A cysteine, set in a loop just beyond an aspartate and a serine, marks the site considered here on a CBM6 domain-containing protein from Lentisphaerota. The binder is a 71-residue minibinder that meets this site with a loop and its second helix. All structures and outcomes are computed: each verdict comes from a prediction of the interface, and none from an experiment.

Target sequence: MNYKINRLMICGTAAFFLMSMYAMADTTVCFEAEDAKEIKVPVKITELKDKAEADQVSQGKIIEIEQGAGEGSKVGGSAKYKINLKEDGVYYLWARCWWIDSCGNSFGVKIGDKPEFIMGNDGTYKSWHWIKAKVSIKLDKGVYDLVIDNREDGIKIDQILITSDRKLIPVEIEKSEKLPE

Starting binder sequence: QQQNMTIEEIQRRIQQLEQQLEQLQGNPDGEFTIDEASAGSSQRQKYMRKHELERQHRKAMRKLEKALAQQ

Co-folded model of the target and the binder:
Amino acid sequence: MNYKINRLMICGTAAFFLMSMYAMADTTVCFEAEDAKEIKVPVKITELKDKAEADQVSQGKIIEIEQGAGEGSKVGGSAKYKINLKEDGVYYLWARCWWIDSCGNSFGVKIGDKPEFIMGNDGTYKSWHWIKAKVSIKLDKGVYDLVIDNREDGIKIDQILITSDRKLIPVEIEKSEKLPE
Amino acid sequence: QQQNMTIEEIQRRIQQLEQQLEQLQGNPDGEFTIDEASAGSSQRQKYMRKHELERQHRKAMRKLEKALAQQ
């Protein structure tokens, strides 16, 4: 009697293990916004000198486009990162952001040769928060340039996270890694 | 290069932007996947257009607010 029950449990367990093994192939890369390999003004790296402000961000450093510096269509500006994705997948992009107001609450993103997309316009201002891109990006494993483009001035970015794990939700300050040379 | 606009001109621009946004009604705000096949897709183009119109509308509303405060 227990023998037949044990055989059914073993079969169900094997199927569960296969599904679990497949899910553990996800890739996550989190990096500091200040680790850009190339910066074009008016995007800049800022070290926050006020302790209360510095304590709200990872390592006390951010990138920003100051309010008044100009919108991207007129003055340009960008930050470029080199990322290494270890697996093929559908990727989801998150950024830890701070917006000045509804006229300074977005930026553009370009990954490799994929079309540019926009992040922002989420309605949270003057408070550090994670935002998820409303697009996902199908990418093969490999090395890519990730470019953040100035769109609206008055923004700050602390950390950037890209993941193939659809269920991952970053909170507060996340553990980051150094980017390839 | 933005000219100083009268309150009436700002209001007309706001109306034009609201009309263009209304014409995008039924364009879902849902997520979509970017890949080689979707690079020029109608869904992506509407998404980008909606974001740009919303940005312009917010800026126009800001200009109207400032112009009314100067009266």

Each trial mutates the parent sequence, the best design up to that point. Mutated residues always belong to the binder, and the partners they contact belong to the target.

Trial 1 combines Arg44Lys, Glu54Lys and Arg62Met in the second helix. Arg44 rests on Pro115 and hydrogen-bonds to the Glu116 backbone, Glu54 hydrogen-bonds to Asn121, and Arg62 lies against Cys103 while forming a salt bridge with Asp101. The variant underperforms in silico by a wide margin and has no reliable placement. Methionine cannot keep the salt bridge, which may contribute, but the three effects cannot be separated.

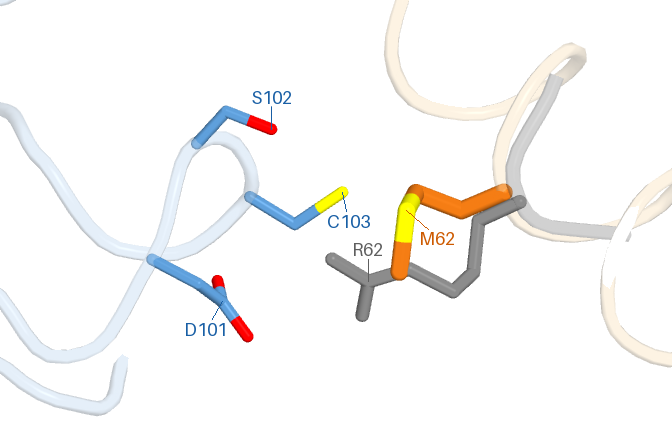
Arg62Met overlaid on the parent pose near Asp101, Ser102 and Cys103, with the old side chain gray, the new one orange and target residues blue. Throughout, dashed lines are the polar contacts of just the one model drawn; the text goes by what most predictions agree on, which may be fewer bonds.

Trial 2 introduces Glu31Leu, Ile34Arg and Arg62Glu. Glu31 touches Lys134, and Arg62 pairs with Asp101. Ile34 nestles among Lys114, Pro115, Phe117 and Val135, with its backbone hydrogen-bonded to those of Ser136 and Lys138. This set is predicted to be severely damaging, and no dependable pose emerges. Plausibly, arginine brings charge into a largely nonpolar patch, while glutamate faces the like charge of Asp101.

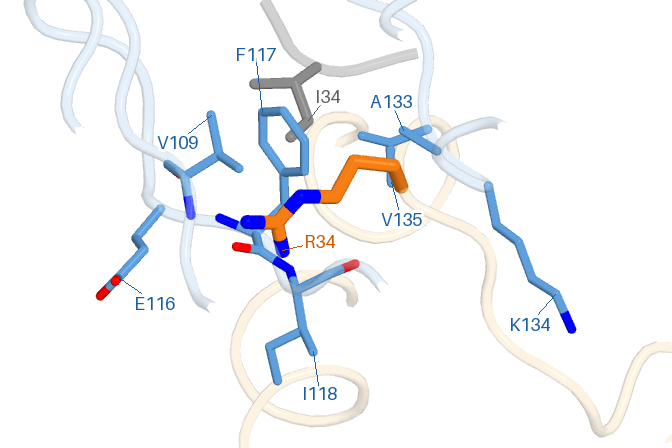
Ile34Arg overlaid on the parent pose near Phe117, Ile118 and Val135.

Trial 3 makes Ile34Val, Glu54Tyr and Arg58Leu. Ile34 fills the patch by Phe117, and Glu54 bonds to Asn121. Arg58 hydrogen-bonds to the Ser102 backbone, Asn105 and Asn121 and pairs with Glu152, but also lies near the positive Arg151. The result underperforms in silico, with its position on the target uncertain. Valine may underfill the patch, and a leucine side chain can make none of the arginine's polar bonds.

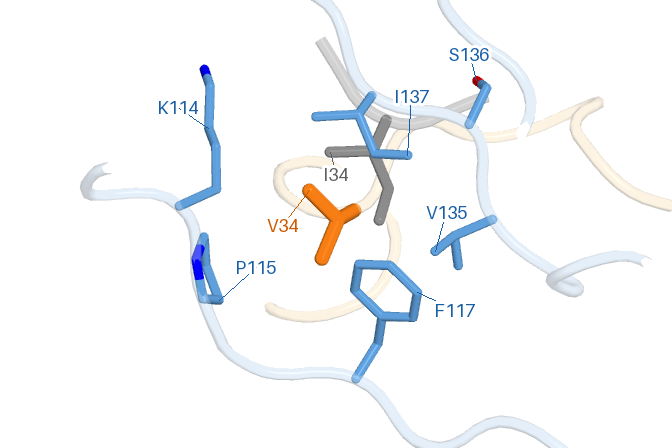
Ile34Val among Pro115, Phe117, Val135 and Ile137.

In trial 4, Ile34Val is joined by Thr33Ile and Glu52Asp. Next to the nonpolar contacts of Ile34, Thr33 hydrogen-bonds to Ser136 and leans on Lys138, while in the helix Glu52 forms a salt bridge with Arg151. The combination is predicted to be damaging and leaves the pose unresolved. Valine and aspartate are each a carbon shorter than the residues they replace, so lost reach is a possible cause.

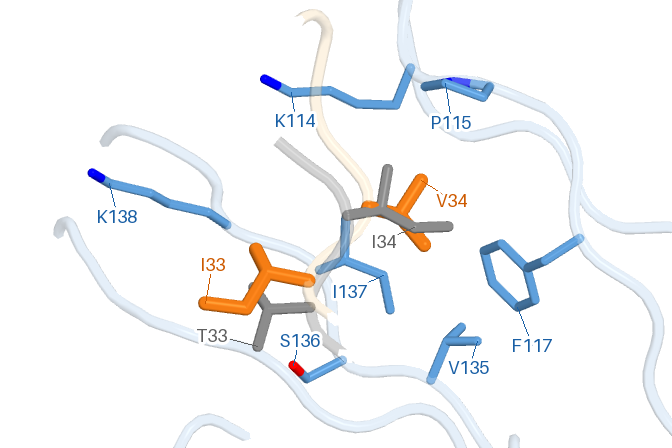
Ile34Val and Thr33Ile beside Phe117, Val135, Ser136 and Lys138.

Trial 5 alters the loop with Glu31Val, Ile34Arg and Asp35Glu. The original residues touch Lys134, the patch around Phe117, and Lys138, respectively. In silico the variant underperforms heavily, without a credible binding mode. Both variants carrying Arg34 fare very poorly, which suggests that a long charged side chain suits this patch badly, although neither isolates it.

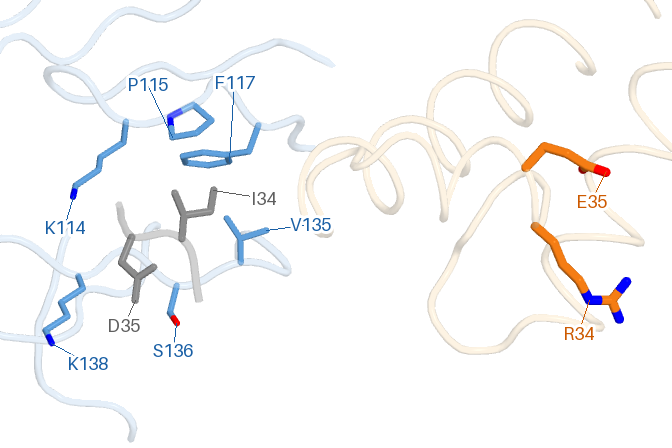
Ile34Arg and Asp35Glu overlaid on the parent pose near Pro115, Phe117, Val135 and Lys138.

Trial 6 tests Asp35Val, Glu52Asp and Arg58Tyr. Asp35 lies against Lys138, Glu52 pairs with Arg151, and Arg58 bonds to Ser102, Asn105, Asn121 and Glu152. The prediction is strongly damaging, and the binder cannot be placed with confidence. A rigid ring may fit poorly among the polar partners of position 58, and the shortened acid at 52 is again a suspect.

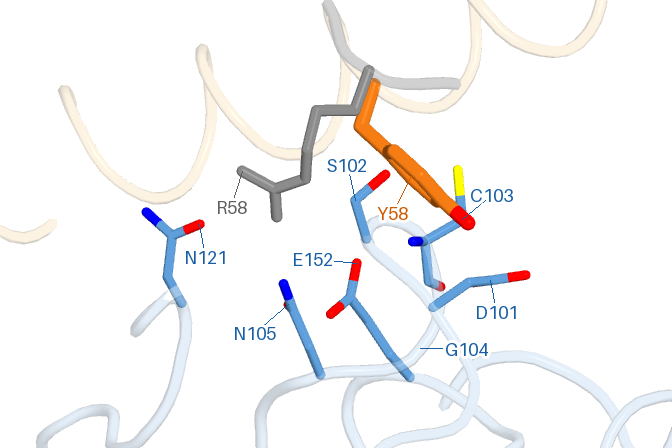
Arg58Tyr overlaid on the parent pose near Ser102, Asn105, Asn121 and Glu152.

Trial 7 brings together Thr33Val, Arg44Tyr and Arg58Asn. Thr33 contacts Ser136 and Lys138, Arg44 contacts Pro115 and the Glu116 backbone, and Arg58 holds its polar network close to Arg151. The set is predicted to be highly advantageous, and all three mutations enter the parent sequence. Val33 stays on Lys138 without the bond to Ser136, and Tyr44 keeps both of the arginine's interactions. Asn58 still bonds to the Ser102 backbone and Asn121, giving up Asn105 and Glu152 but also the like-charge approach to Arg151. Relief of that repulsion with key hydrogen bonds intact may help, as may an aromatic ring against proline; the credit is shared. Elsewhere, binder Glu31 gains contact with target Tyr92, while binder Ile34 and Asp35 ease away from target Lys114 and Lys138.

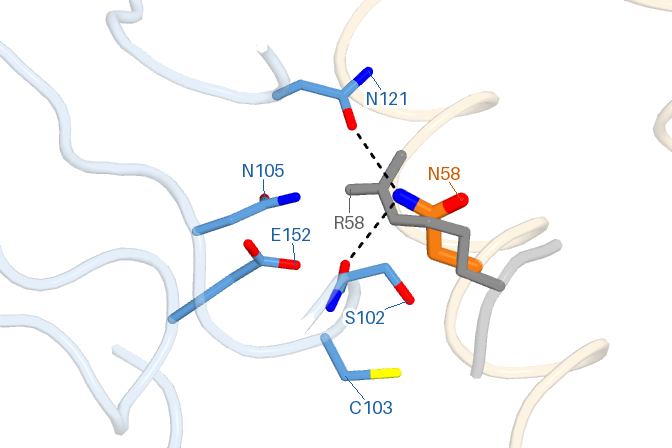
Arg58Asn near Ser102, Asn105, Asn121 and Glu152.

Trial 8 applies Gly30Glu, Val33Ala and Glu54Gln. Gly30 has no persistent partner, Val33 rests on Lys138, and Glu54 bonds to Asn121. These mutations are predicted to be tolerated, with no clear gain, so the parent sequence stays. Glu30 grazes Lys134, Ala33 grazes Ser136, and Gln54 loses its partner. The binder loop rearranges: Asp29 and the Phe32 backbone engage target Lys134 and Glu31 bonds to target Ser136, while Phe32 leaves target Val135 and Ile34 loses its backbone bond to target Lys138. Gains and losses may roughly cancel.

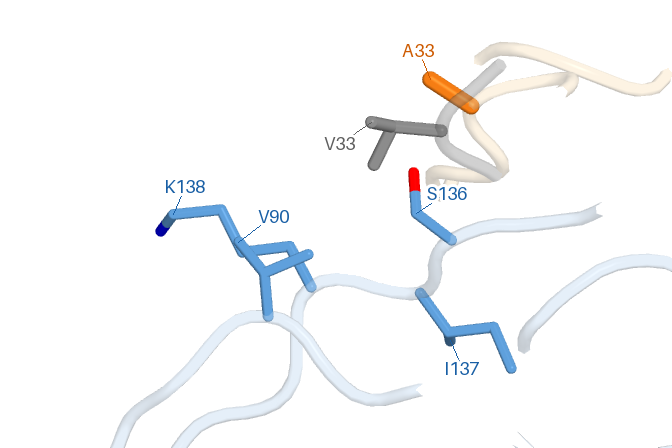
Val33Ala beside Val90, Ser136, Ile137 and Lys138.

Trial 9 consists of Glu31Asp, Phe32Leu and His51Glu. Glu31 now touches Tyr92 and pairs with Lys132, and Phe32 lies on Val135 with a backbone bond to Ser136. His51 rests on Ile118 and bonds through its backbone to Arg151. The variant outperforms in silico and becomes the parent sequence. Asp31 makes no lasting contact, Leu32 does what phenylalanine did, and Glu51 keeps the histidine's contacts while adding a salt bridge to Lys134. That charge pair is an appealing explanation, though it is not tested alone. Binder Asp29 and Arg62 also settle against target Lys134 and Asp101, respectively.

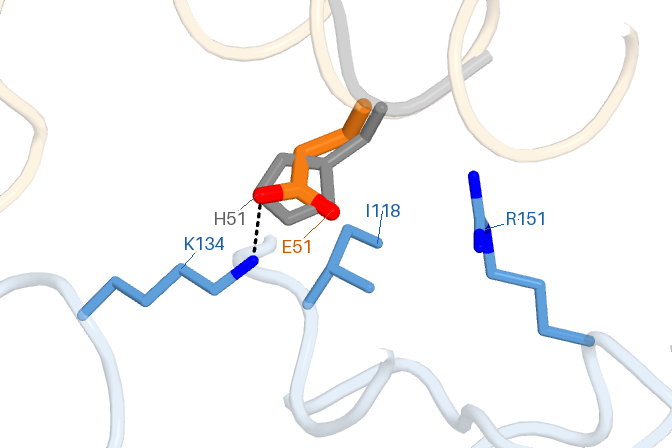
His51Glu with Ile118, Lys134 and Arg151.

Trial 10 carries Asp35Ile, Glu52Asp and Glu54Gln. Asp35 only brushes Lys114, Pro115 and Lys138, whereas Glu52 pairs with Arg151 and Glu54 bonds to Asn121. A large loss follows in silico, and no trustworthy pose is found. Since Gln54 was tolerated in trial 8, suspicion falls more on the other two. Aspartate at 52 may fall short of Arg151, and isoleucine removes an acid near target lysines.

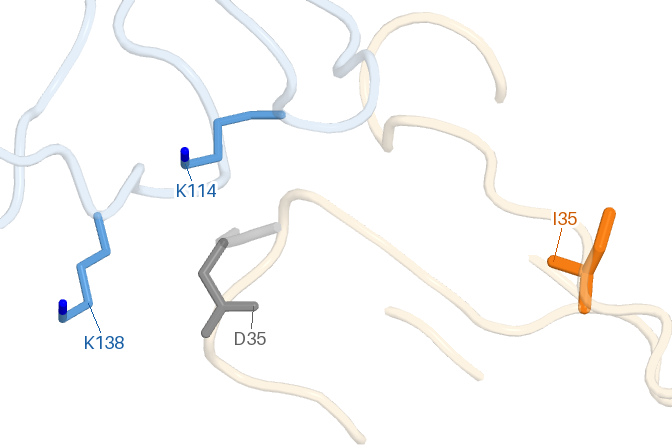
Asp35Ile overlaid on the parent pose near Lys114 and Lys138.

Trial 11 changes the far end of the second helix with Lys59His, Arg62Lys and Lys63Glu. Lys59 and Arg62 both lie against Cys103, pairing with Glu71 and Asp101, respectively, and Lys63 has no regular partner. Predicted to be tolerated, the changes leave the design about level and are not kept. His59 and Lys62 both stay on Cys103, and His59 hydrogen-bonds to Glu152. The salt bridges disappear, as does the contact of binder Asp29 with target Lys134. These charge pairs therefore seem dispensable, and their loss alone is unlikely to explain trial 1.

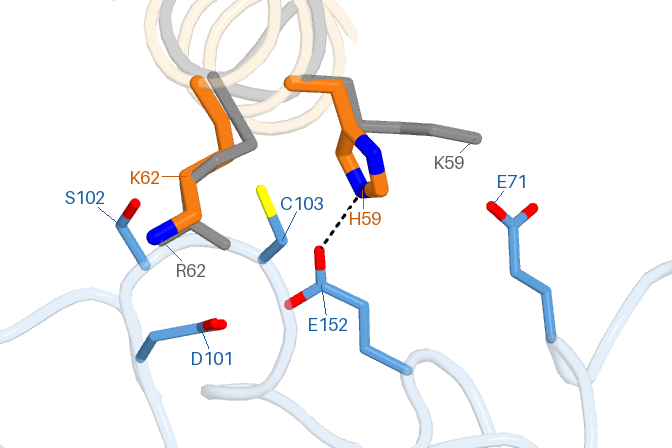
Arg62Lys and Lys59His near Glu71, Asp101, Cys103 and Glu152.

Trial 12 introduces Gln15Ala in the first helix, Asp29Ser in the loop and Ala67Lys in the second helix. Of the original residues, only Asp29 contacts the target, at Lys134. The effect is neutral in silico, and the parent sequence is retained. Ser29 still touches Lys134 and the other two stay clear of the target, so the contact at 29 apparently needs no negative charge.

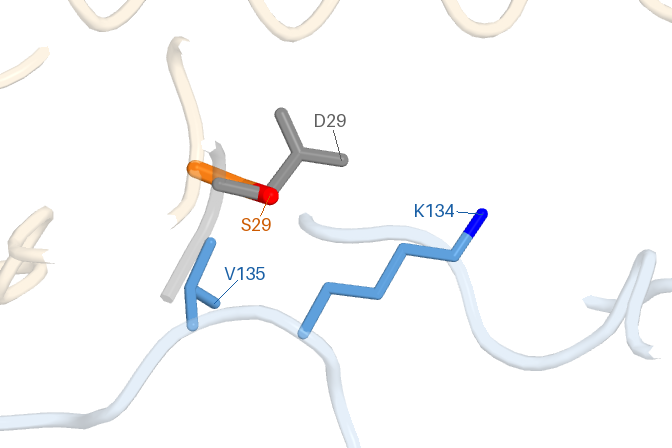
Asp29Ser beside Lys134 and Val135.

Trial 13 combines Gly30Tyr, Tyr47Ile and Glu54His. Gly30 skims Lys134, and Glu54 bonds to Asn121. Tyr47 lies against Phe117 and Val135 and hydrogen-bonds to the Ile118 backbone. The variant is predicted to be very damaging, with no well-defined complex. Isoleucine lacks both the ring and the hydroxyl of tyrosine, and replacing glycine may strain the loop, although glutamate at 30 was tolerated.

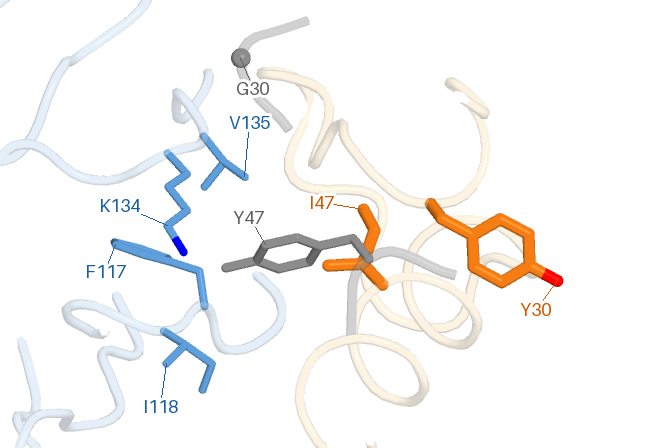
Tyr47Ile and Gly30Tyr overlaid on the parent pose near Phe117, Ile118, Lys134 and Val135.

Trial 14 makes Leu32Phe, Asp35Ser and Arg55Ala. Leu32 contacts Val135 and Ser136, and Asp35 is only in glancing contact. Arg55 pairs with Glu71 and lies along Glu152 and Arg151, despite sharing the latter's charge. This design underperforms in silico. Phe32 and Ser35 reproduce the earlier contacts, but Ala55 loses the salt bridge and hardly reaches Arg151 or Glu152; binder Asp29 also leaves target Lys134. Truncating the arginine is the likeliest cause, though the other mutations may contribute.

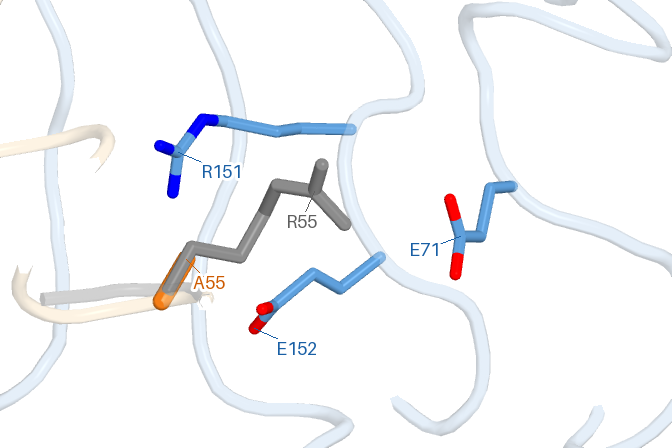
Arg55Ala near Glu71, Arg151 and Glu152.

Trial 15 tests Glu36Trp, Tyr44Trp and Asn58Gln. Glu36 forms a salt bridge with Lys114, Tyr44 contacts Pro115 and the Glu116 backbone, and Asn58 bonds to Ser102 and Asn121. The variant falls far short of the parent sequence in silico. Trp36 touches Asp113, Trp44 lies on Pro115 and Phe117, and Gln58 merely rests on Ser102, so all three lose their polar bonds. Binder Arg62 also packs less closely on target Asp101. Added bulk apparently does not replace well-aligned polar interactions.

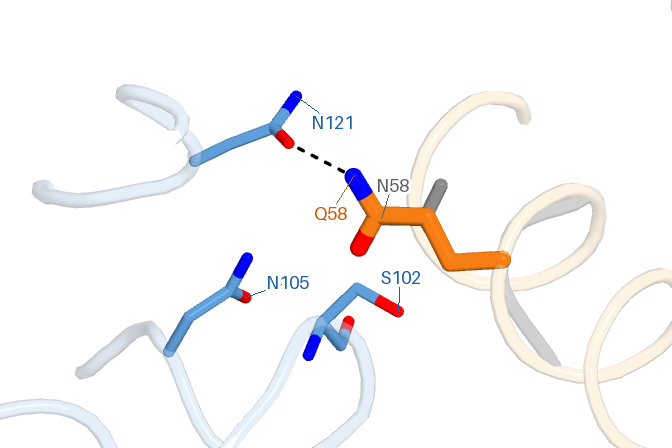
Asn58Gln near Ser102, Asn105 and Asn121.

The best design overall is that of trial 9, which carries Glu31Asp, Phe32Leu, Thr33Val, Arg44Tyr, His51Glu and Arg58Asn. It greatly outperforms the start in silico, and its interface is predicted with confidence.

Final binder sequence: QQQNMTIEEIQRRIQQLEQQLEQLQGNPDGDLVIDEASAGSSQYQKYMRKEELERQHNKAMRKLEKALAQQ

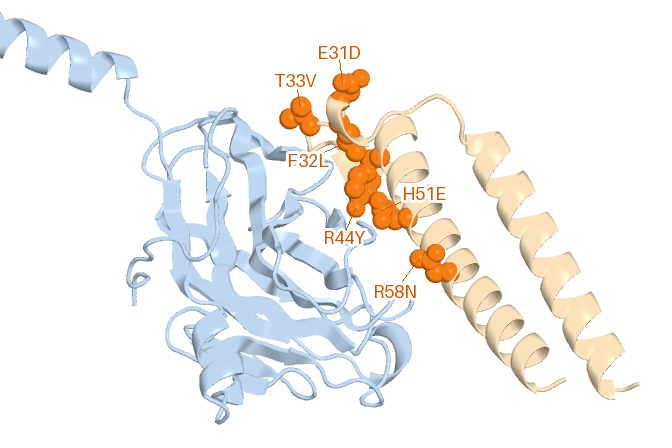
The final complex, with the target pale blue, the binder pale orange and side chains that differ from the start as orange spheres.

With the caveat that no mutation was tested alone, the predictions favor a binder loop whose backbone pairs with target Ser136 and Lys138 through positions 32 and 34. They favor a nonpolar side chain at 32 over target Val135, and isoleucine at 34 against target Pro115, Phe117, Val135 and Ile137. In the helix, tyrosines at 44 and 47 combine ring packing with hydrogen bonds to the target backbone, and Met48 covers target Ile118. The preferred polar residues are glutamates at 51 and 52 for target Lys134 and Arg151, arginine at 55 for target Glu71, and a compact asparagine at 58 for target Ser102 and Asn121. Positions 29, 33, 59 and 62 allow some variation. The predictions count against arginine or valine at 34, isoleucine at 47, aspartate at 52, alanine at 55, leucine, tyrosine or glutamine at 58, methionine or glutamate at 62, and bulkier replacements that sacrifice polar bonds.